# A nanobody against an antibiotic biosynthesis monooxygenase

The surface this nanobody covers has two parts: a helical face that mixes nonpolar and charged side chains, and a neighbouring patch of β-strands. It belongs to an antibiotic biosynthesis monooxygenase from Pseudomonadota.

Target sequence: MLVEQSLLMVKPGMEEAFETAMQDDGLPLLRGLVGVQAVRFGRGVEHPDKFILLIEWASMDDHVAFTTTPQFAEFRRLLAPYTAGGSMEHFRMQ

Starting nanobody: QVQLVESGGGMVQPGGSLRLSCAASGFTISKYNMSWVRRAPGKGPEWVSTIISKGDSTYYADSVKGRFTISRDNAKNTLYLQMNSLKPEDTALYYCARIDMEPWAPDDDDHWGQGTQVTVSS

Structure prediction before any mutation:
């Protein structure tokens, strides 16, 4: 099982708007992608301006393919007003 | 100035082989994930293959697995795509690309070459 861990830093004051945009548009977009088996989204406790995406991909191939799709461009546009940075790692879960 | 220049395309019969090259300048190729993407006539872009900067792991579209091999030569700052057992459906304009997988990254970090044409016909 391949899990993407993405941490997203949100611009000050935009945390609730970001959370709403993800619930309404971002998560449905991600859940509809080829090769996405599960999506979990959370807000930081110690750092409420930080959010986590945990995405279960069927394969790394599927995640890499996503980056060349119109859906990736759409997701970028959705994030752009809110995000100030982030990090991404992949884990093979036992 | 970041620049990607593809070469090595041409006409080939089904079952033939070609090796595409992508010369990179303005950045160090080994520090970035690098991809091949193709566009067939009348179709949108289709991802072909990617080599990851860390660990040099390689990934392929199902349609090309076992037939295509992505690699790079860091000393020459060049990306390659070895294409074997070519089929008519592989006919396309092939692009070399540097695309950030992180969706929060600015899209001005994405770079594409002009493409090199591959035509597979009998």
């Amino acid at each position: 099982m391949l899990v993407e861990q993405s941490l997203l830093m949100v611009k000050p004051g935009m945390e609730e708007a970001f959370e709403t945009a993800m619930q309404d548009d971002g998560l449905p977009l991600l859940r509809g992608l080829v090769g996405v088996q599960a999506v979990r989204f959370g807000r930081g406790v110690e750092h409420p301006d930080k959010f986590i995406l945990l995405i279960e991909w069927a394969s790394m191939d599927d995640h890499v393919a996503f980056t060349t799709t119109p859906q990736f461009a759409e997701f970028r546009r959705l994030l752009a007003p809110y995000t100030a940075g982030g990090s991404m790692e992949h884990f093979r879960m036992q | 100035q970041v620049q990607l220049v593809e070469s090595g395309g041409g006409m080939v019969q089904p079952g033939g082989s070609l090796r595409l090259s992508c010369a990179a300048s303005g950045f160090t190729i080994s520090k970035y994930n690098m991809s091949w993407v193709r566009r067939a006539p009348g179709k949108g872009p289709e991802w072909v293959s990617t080599i990851i900067s860390k660990g040099d792991s390689t990934y392929y579209a199902d349609s090309v697995k076992g037939r295509f091999t992505i690699s790079r030569d860091n000393a020459k700052n060049t990306l390659y795509l070895q294409m074997n057992s070519l089929k008519p459906e592989d006919t396309a304009l092939y692009y070399c690309a540097r695309i950030d997988m992180e969706p929060w990254a600015p899209d001005d970090d994405d770079h594409w070459g002009q493409g090199t044409q591959v035509t597979v016909s009998s």

Numbering is sequential along each chain, with no antibody scheme. The target's helical stretch from Met60 to Thr68 meets the binder's framework, CDR2 and the start of CDR3. Further along, CDR3 covers helical target residues Phe72, Phe75, Arg76 and Leu79, and reaches the strands at Ser6, Leu8 and Gly85 to Met88.

All structures and binding outcomes here are computer predictions, not measurements. Each step modifies the current lead, the best design so far, and is compared with it.

## Step 1: Asp107 to Glu

With Asp107 to Glu in the binder's CDR3, predicted binding is essentially unchanged. Both side chains rest against target Arg76. Glutamate keeps the negative charge and adds a methylene group, but the extra reach brings no evident benefit here. The starting design remains the lead.

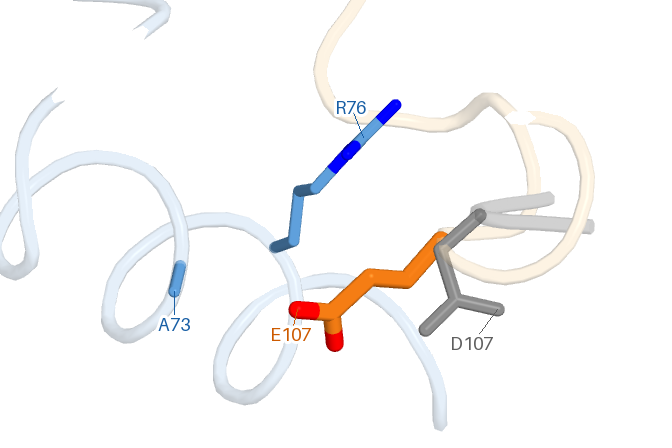
Asp107 to Glu, with the old side chain in gray, the new one in orange, and target Ala73 and Arg76 in blue. The close-ups each come from a single predicted structure, whose polar contacts are dashed; a bond that most other predictions lack is treated as absent in the text.

## Step 2: Tyr59 to Val

Changing Tyr59 to Val in CDR2 gives a design that is predicted to bind worse. The tyrosine lies across target Met60, Asp61 and Val64. A short, branched valine probably cannot cover as much of that helix, although the variant cannot be placed reliably enough to check.

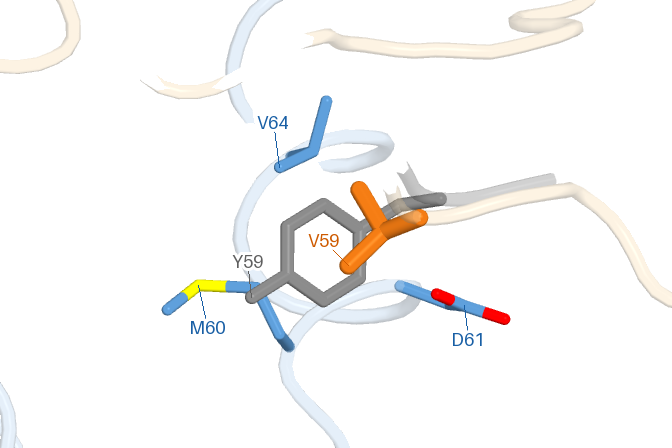
Tyr59 to Val beside target Met60, Asp61 and Val64.

## Step 3: Tyr59 to Leu and Trp104 to Tyr

The variant combining Tyr59 to Leu in CDR2 with Trp104 to Tyr in CDR3 is expected to be a much weaker binder. In the lead, Trp104 spans target Ser6, Leu8 and Gly85 to Met88, while Tyr59 covers the helix. Both replacements are smaller, so lost packing is plausible. The new binding geometry is uncertain, and the two effects cannot be separated.

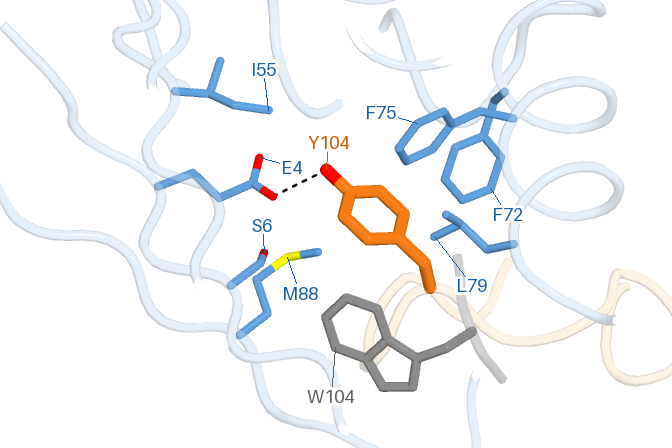
Trp104 to Tyr among target Glu4, Ser6, Ile55, Phe72, Phe75, Leu79 and Met88.

## Step 4: Asp110 to Asn

Predicted binding is reduced by Asp110 to Asn in CDR3. The aspartate forms a salt bridge with target Arg76, whereas asparagine only grazes that residue and target Phe72. Since the side chains are similar in size, the missing charge is the likely cause. A new backbone hydrogen bond from binder Glu102 to target Arg76 does not make up the difference.

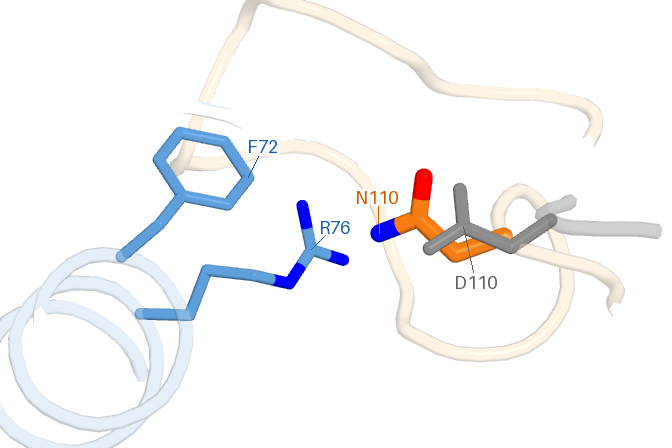
Asp110 to Asn near target Phe72 and Arg76.

## Step 5: Thr50 to Leu and Trp104 to Leu

Together, Thr50 to Leu in CDR2 and Trp104 to Leu in CDR3 score far below the current lead. Thr50 normally sits against target Val64, where leucine may be too bulky, while leucine at 104 offers the strands much less surface than an indole ring. No dependable pose emerges, and either substitution or both could be responsible.

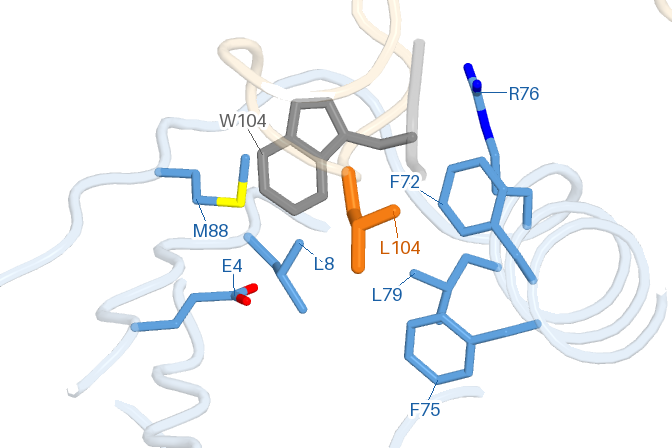
Trp104 to Leu among target Glu4, Leu8, Phe72, Phe75, Arg76, Leu79 and Met88.

## Step 6: Asp100 to Asn

With Asp100 to Asn in CDR3, the nanobody is predicted to bind better and becomes the current lead. Either residue makes only glancing contact with target Phe72 and Arg76, so the contacts do not explain the gain. One possibility is that this very acidic loop benefits from shedding a charge that forms no salt bridge with the target.

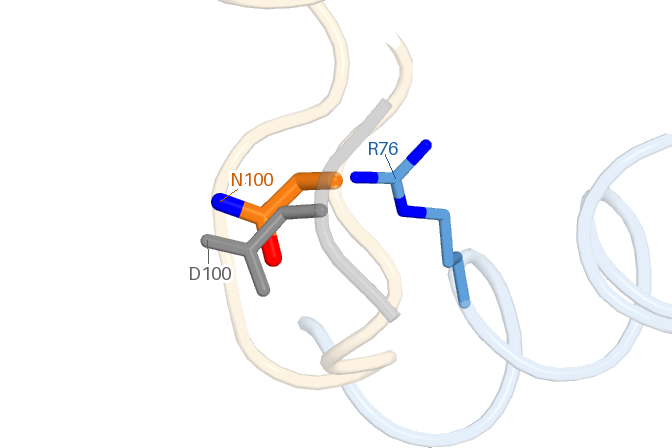
Asp100 to Asn beside target Arg76.

## Step 7: Asn100 to Tyr

Asn100 to Tyr, at the same CDR3 position, scores about level with the new lead. The ring brushes target Thr67 as well as Phe72 and Arg76, and binder Glu102 settles against target Met88. The position appears to tolerate a large neutral side chain without rewarding it. Asn100 stays.

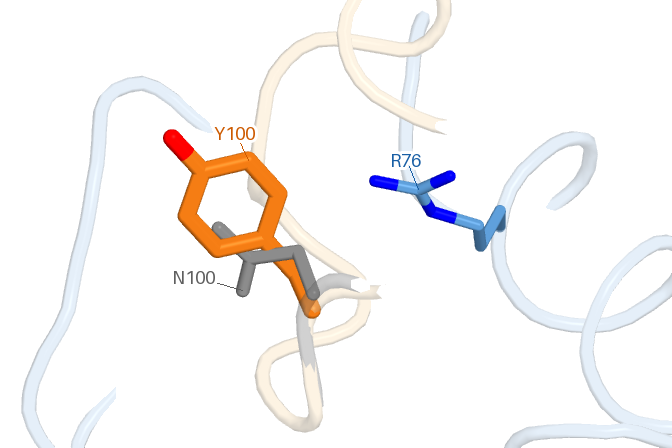
Asn100 to Tyr beside target Arg76.

## Step 8: Pro103 to Gln

Changing Pro103 to Gln in CDR3 sharply reduces predicted binding. The proline nestles against target Phe72, Phe75 and Leu79, a hydrophobic cluster well suited to its compact ring. Glutamine introduces a polar amide and frees the backbone. Either could hurt, but the variant's placement is too uncertain to tell.

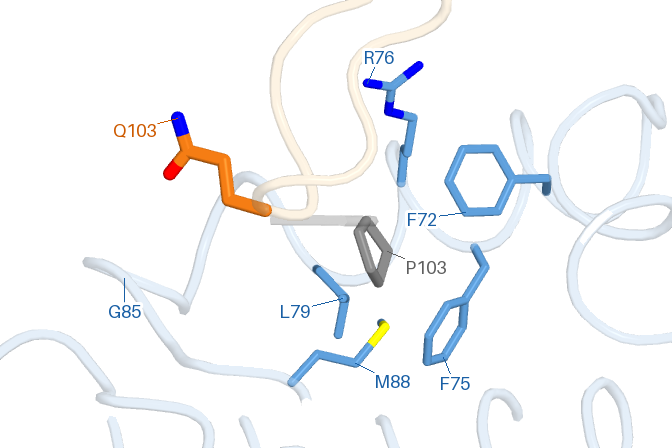
Pro103 to Gln, with the variant laid onto the earlier design's pose, near target Phe72, Phe75, Arg76, Leu79, Gly85 and Met88.

## Step 9: Met101 to Ile

The CDR3 variant Met101 to Ile is expected to be a weaker binder. Methionine extends along target His63, Val64 and Thr67. Isoleucine keeps Thr67 and touches target Met88, but gives up His63 and Val64. Both side chains are hydrophobic, which suggests that methionine's long, unbranched shape is what suits this site.

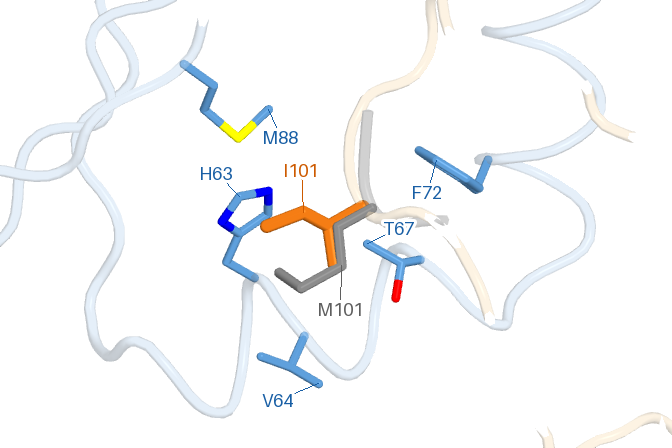
Met101 to Ile among target His63, Val64, Thr67, Phe72 and Met88.

## Step 10: Tyr59 to Lys

Tyr59 to Lys in CDR2 scores far below the current lead. The substitution removes the ring that covers target Met60, Asp61 and Val64, and no trustworthy bound arrangement is found. Lysine might in principle pair with target Asp61, but a flexible, charged chain seems a poor replacement for a broad aromatic face.

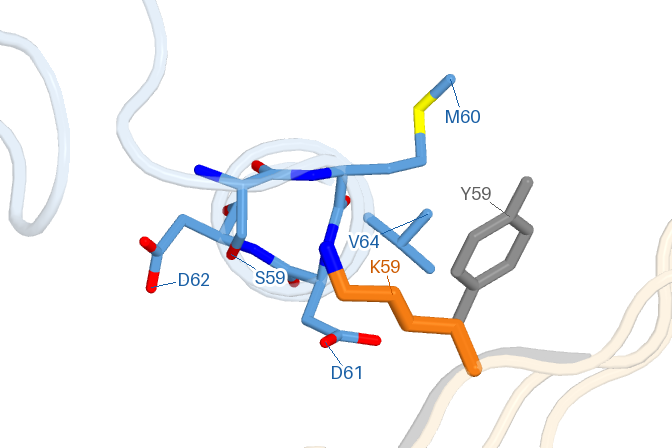
Tyr59 to Lys, with the variant laid onto the earlier design's pose, near target Ser59, Met60, Asp61, Asp62 and Val64.

## Step 11: Glu102 to Ile

After Glu102 to Ile in CDR3, the design is predicted to bind much worse. The glutamate only skims target Phe72, Arg76 and Met88, whereas isoleucine presses against Met88. Binder Trp104 also gains contact with target Leu79 and Thr83, and a backbone hydrogen bond to target Arg76 passes from binder Ala105 to Asn100. These shifts suggest a rearranged loop but do not clearly explain so large a loss. Added contacts need not make a better design.

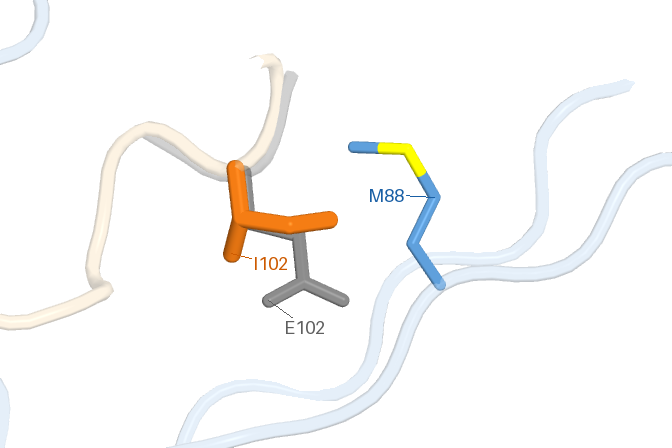
Glu102 to Ile beside target Met88.

## Step 12: Tyr59 to Val

Tyr59 to Val is now made in the lead carrying Asn100, and predicted binding is greatly reduced. Valine keeps contact with target Asp61 but not with Met60 or Val64. Next door, binder Tyr60 loses its backbone hydrogen bond to target Asp61. The ring at 59 therefore seems both to cover the helix and to help seat the adjacent backbone.

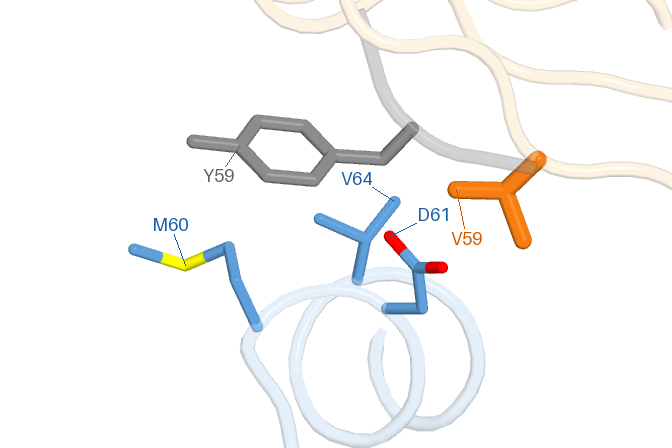
Tyr59 to Val next to target Met60, Asp61 and Val64.

## Step 13: Pro103 to Glu

The design with Pro103 to Glu in CDR3 is predicted to bind worse. Residue 103 leaves the target's hydrophobic cluster for the strands, where it hydrogen bonds to the Gly86 backbone and touches Ser87. Binder Glu102 gains a backbone-to-backbone hydrogen bond with target Met88, and binder Trp104 trades target Gly85 and Gly86 for a hydrogen bond to Glu4. Binder Tyr60 also loses its bond to target Asp61. The new polar contacts apparently fail to repay the loss of proline's fit.

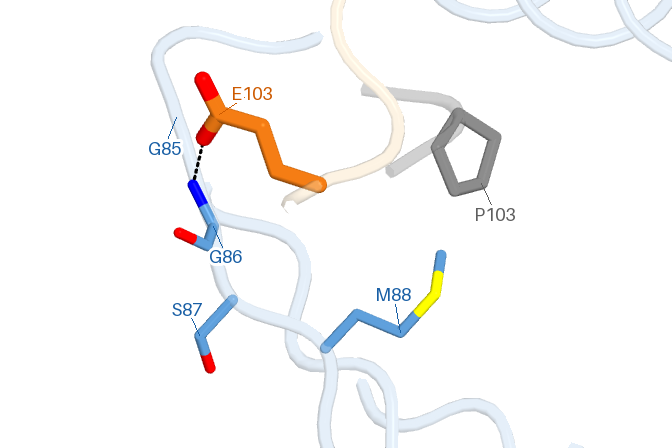
Pro103 to Glu, with the old binder laid onto the new pose, near target Gly85, Gly86, Ser87 and Met88.

## Step 14: Asp107 to Glu

When Asp107 to Glu is made alongside Asn100, predicted binding is improved, and the variant becomes the current lead. Residue 107 lies against target Arg76 before and after, while binder Tyr59 loses contact with target Val64, so the contacts offer no clear reason. The same substitution is neutral in step 1, which suggests that its value may depend on the rest of the loop.

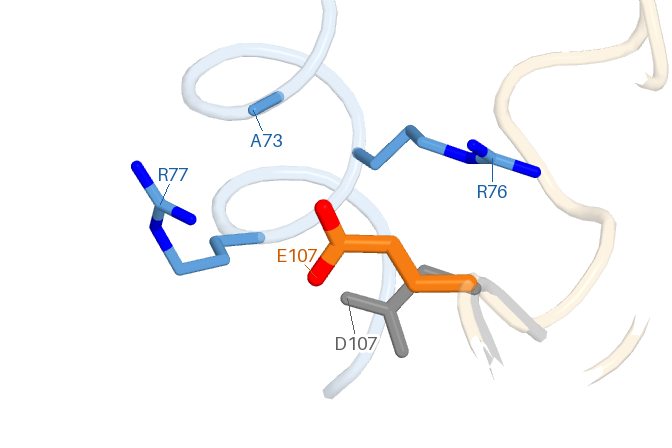
Asp107 to Glu near target Ala73, Arg76 and Arg77.

## Step 15: Pro106 to Ser

Pro106 to Ser in CDR3 scores below the current lead. The proline's backbone hydrogen bonds to target Arg76, which serine hardly reaches. Binder Met101, Pro103 and Trp104 lose contact with target His63, Phe72 and Ser6, respectively, although binder Tyr59 and Ile99 gain some packing. Such scattered changes suggest that proline's rigidity helps hold the loop in shape.

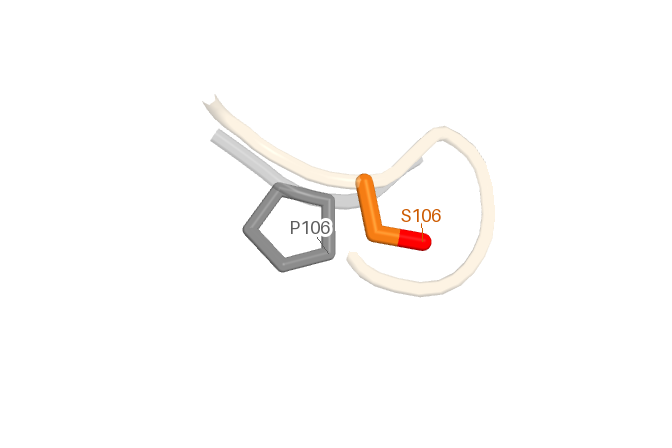
Pro106 to Ser, with no target residue close enough to be drawn.

## Step 16: Asn33 to Asp

With Asn33 to Asp in CDR1, the nanobody is expected to be a weaker binder. Neither residue touches the target consistently. Even so, binder Met101 loses target His63, and a backbone hydrogen bond to target Arg76 moves from binder Pro106 to Asn100. The effect is probably indirect, perhaps because the added negative charge disturbs the acidic CDR3.

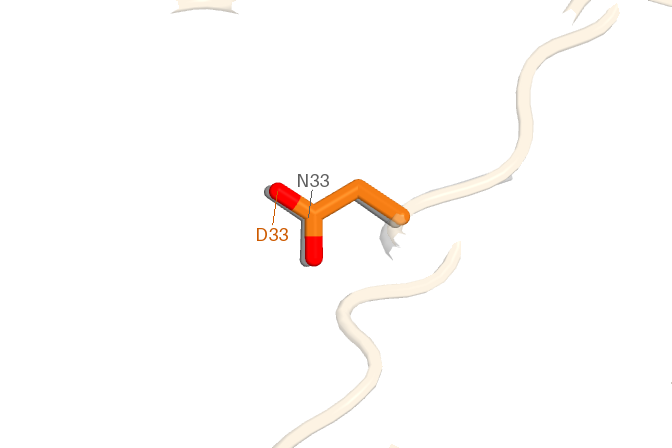
Asn33 to Asp, with no target residue near enough to appear.

## Step 17: Ile99 to Leu and Asn100 to Met

Pairing Ile99 to Leu with Asn100 to Met in CDR3 gives a design that is expected to be a stronger binder, and both are carried forward. Ile99 lightly touches target Thr67 and Thr68, and leucine only Thr68. Methionine, like asparagine, grazes target Thr67, Phe72 and Arg76. These marginal contacts leave the gain unexplained, and neither substitution can be credited alone.

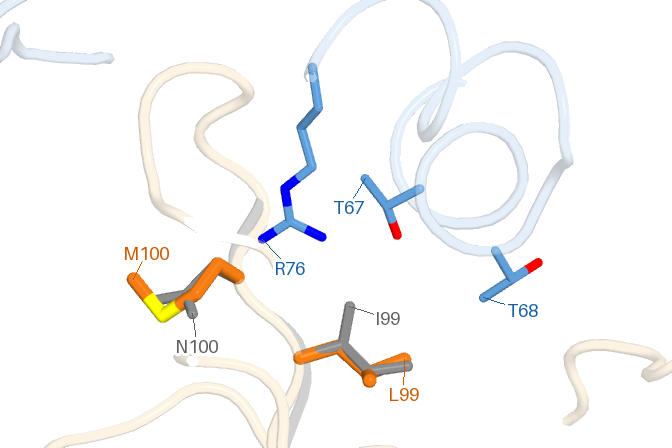
Ile99 to Leu and Asn100 to Met near target Thr67, Thr68 and Arg76.

## Step 18: Ala105 to Ser

Ala105 to Ser in CDR3 leaves predicted binding about the same. Serine keeps the backbone hydrogen bond to target Arg76 and adds another through its hydroxyl, while binder Tyr59 regains target Val64. The new bond may do little more than replace one with water. The lead keeps Ala105.

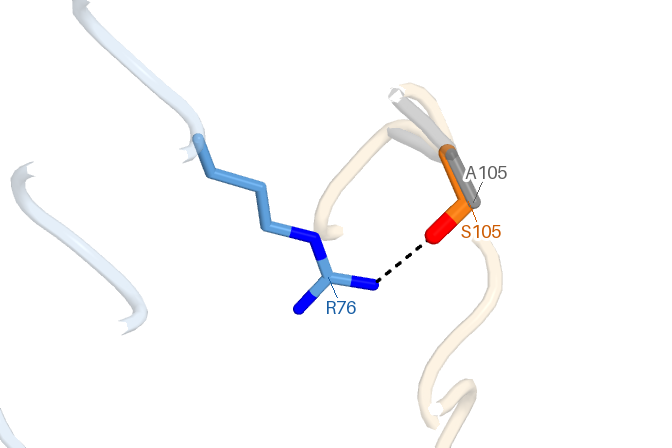
Ala105 to Ser beside target Arg76.

## The final design: Ile99 to Leu, Asp100 to Met and Asp107 to Glu

The best design is the one from step 17. It is predicted to bind far better than the starting nanobody, and its interface is modelled with confidence.

Final sequence: QVQLVESGGGMVQPGGSLRLSCAASGFTISKYNMSWVRRAPGKGPEWVSTIISKGDSTYYADSVKGRFTISRDNAKNTLYLQMNSLKPEDTALYYCARLMMEPWAPEDDDHWGQGTQVTVSS

All of its substitutions lie in CDR3, with position 100 reaching methionine by way of asparagine. In this complex, binder Glu107 both rests against target Arg76 and forms a salt bridge with target Arg77.

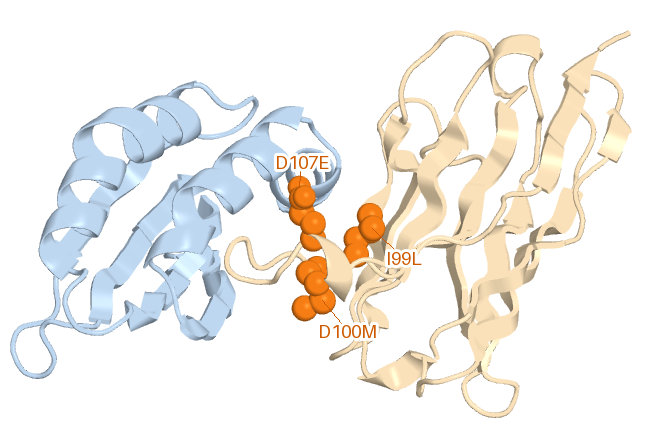
The whole final complex, with the target in pale blue, the binder in pale orange, and side chains that differ from the start as orange spheres.

## What this target wants from a binder

Along the target's Met60 to Thr68 stretch, the predictions favor tyrosine's broad ring at binder position 59 and a long, unbranched methionine at 101. Binder Trp47 and Thr50 add packing, while Lys65 and the Tyr60 backbone engage target Asp61, though none of these is tested on its own.

At the cluster of target Phe72, Phe75 and Leu79, they favor the binder's compact, nonpolar Pro103. The strands appear to suit the large ring system of binder Trp104, although that evidence comes only from paired substitutions.

Around target Arg76 and Arg77, the favored arrangement has acidic side chains at binder positions 107 and 110, with the backbone of Ala105 and Pro106 hydrogen bonding to Arg76. Binder position 100 does better uncharged and accepts side chains of quite different shapes.

The predictions argue against valine or lysine at binder position 59, isoleucine at 101 or 102, glutamine or glutamate at 103, serine at 106, losing the charge at 110, and adding a negative one at 33. Overall, they favor preserving the closely packed residues and the shape of CDR3 while adjusting the positions at the edge of the interface.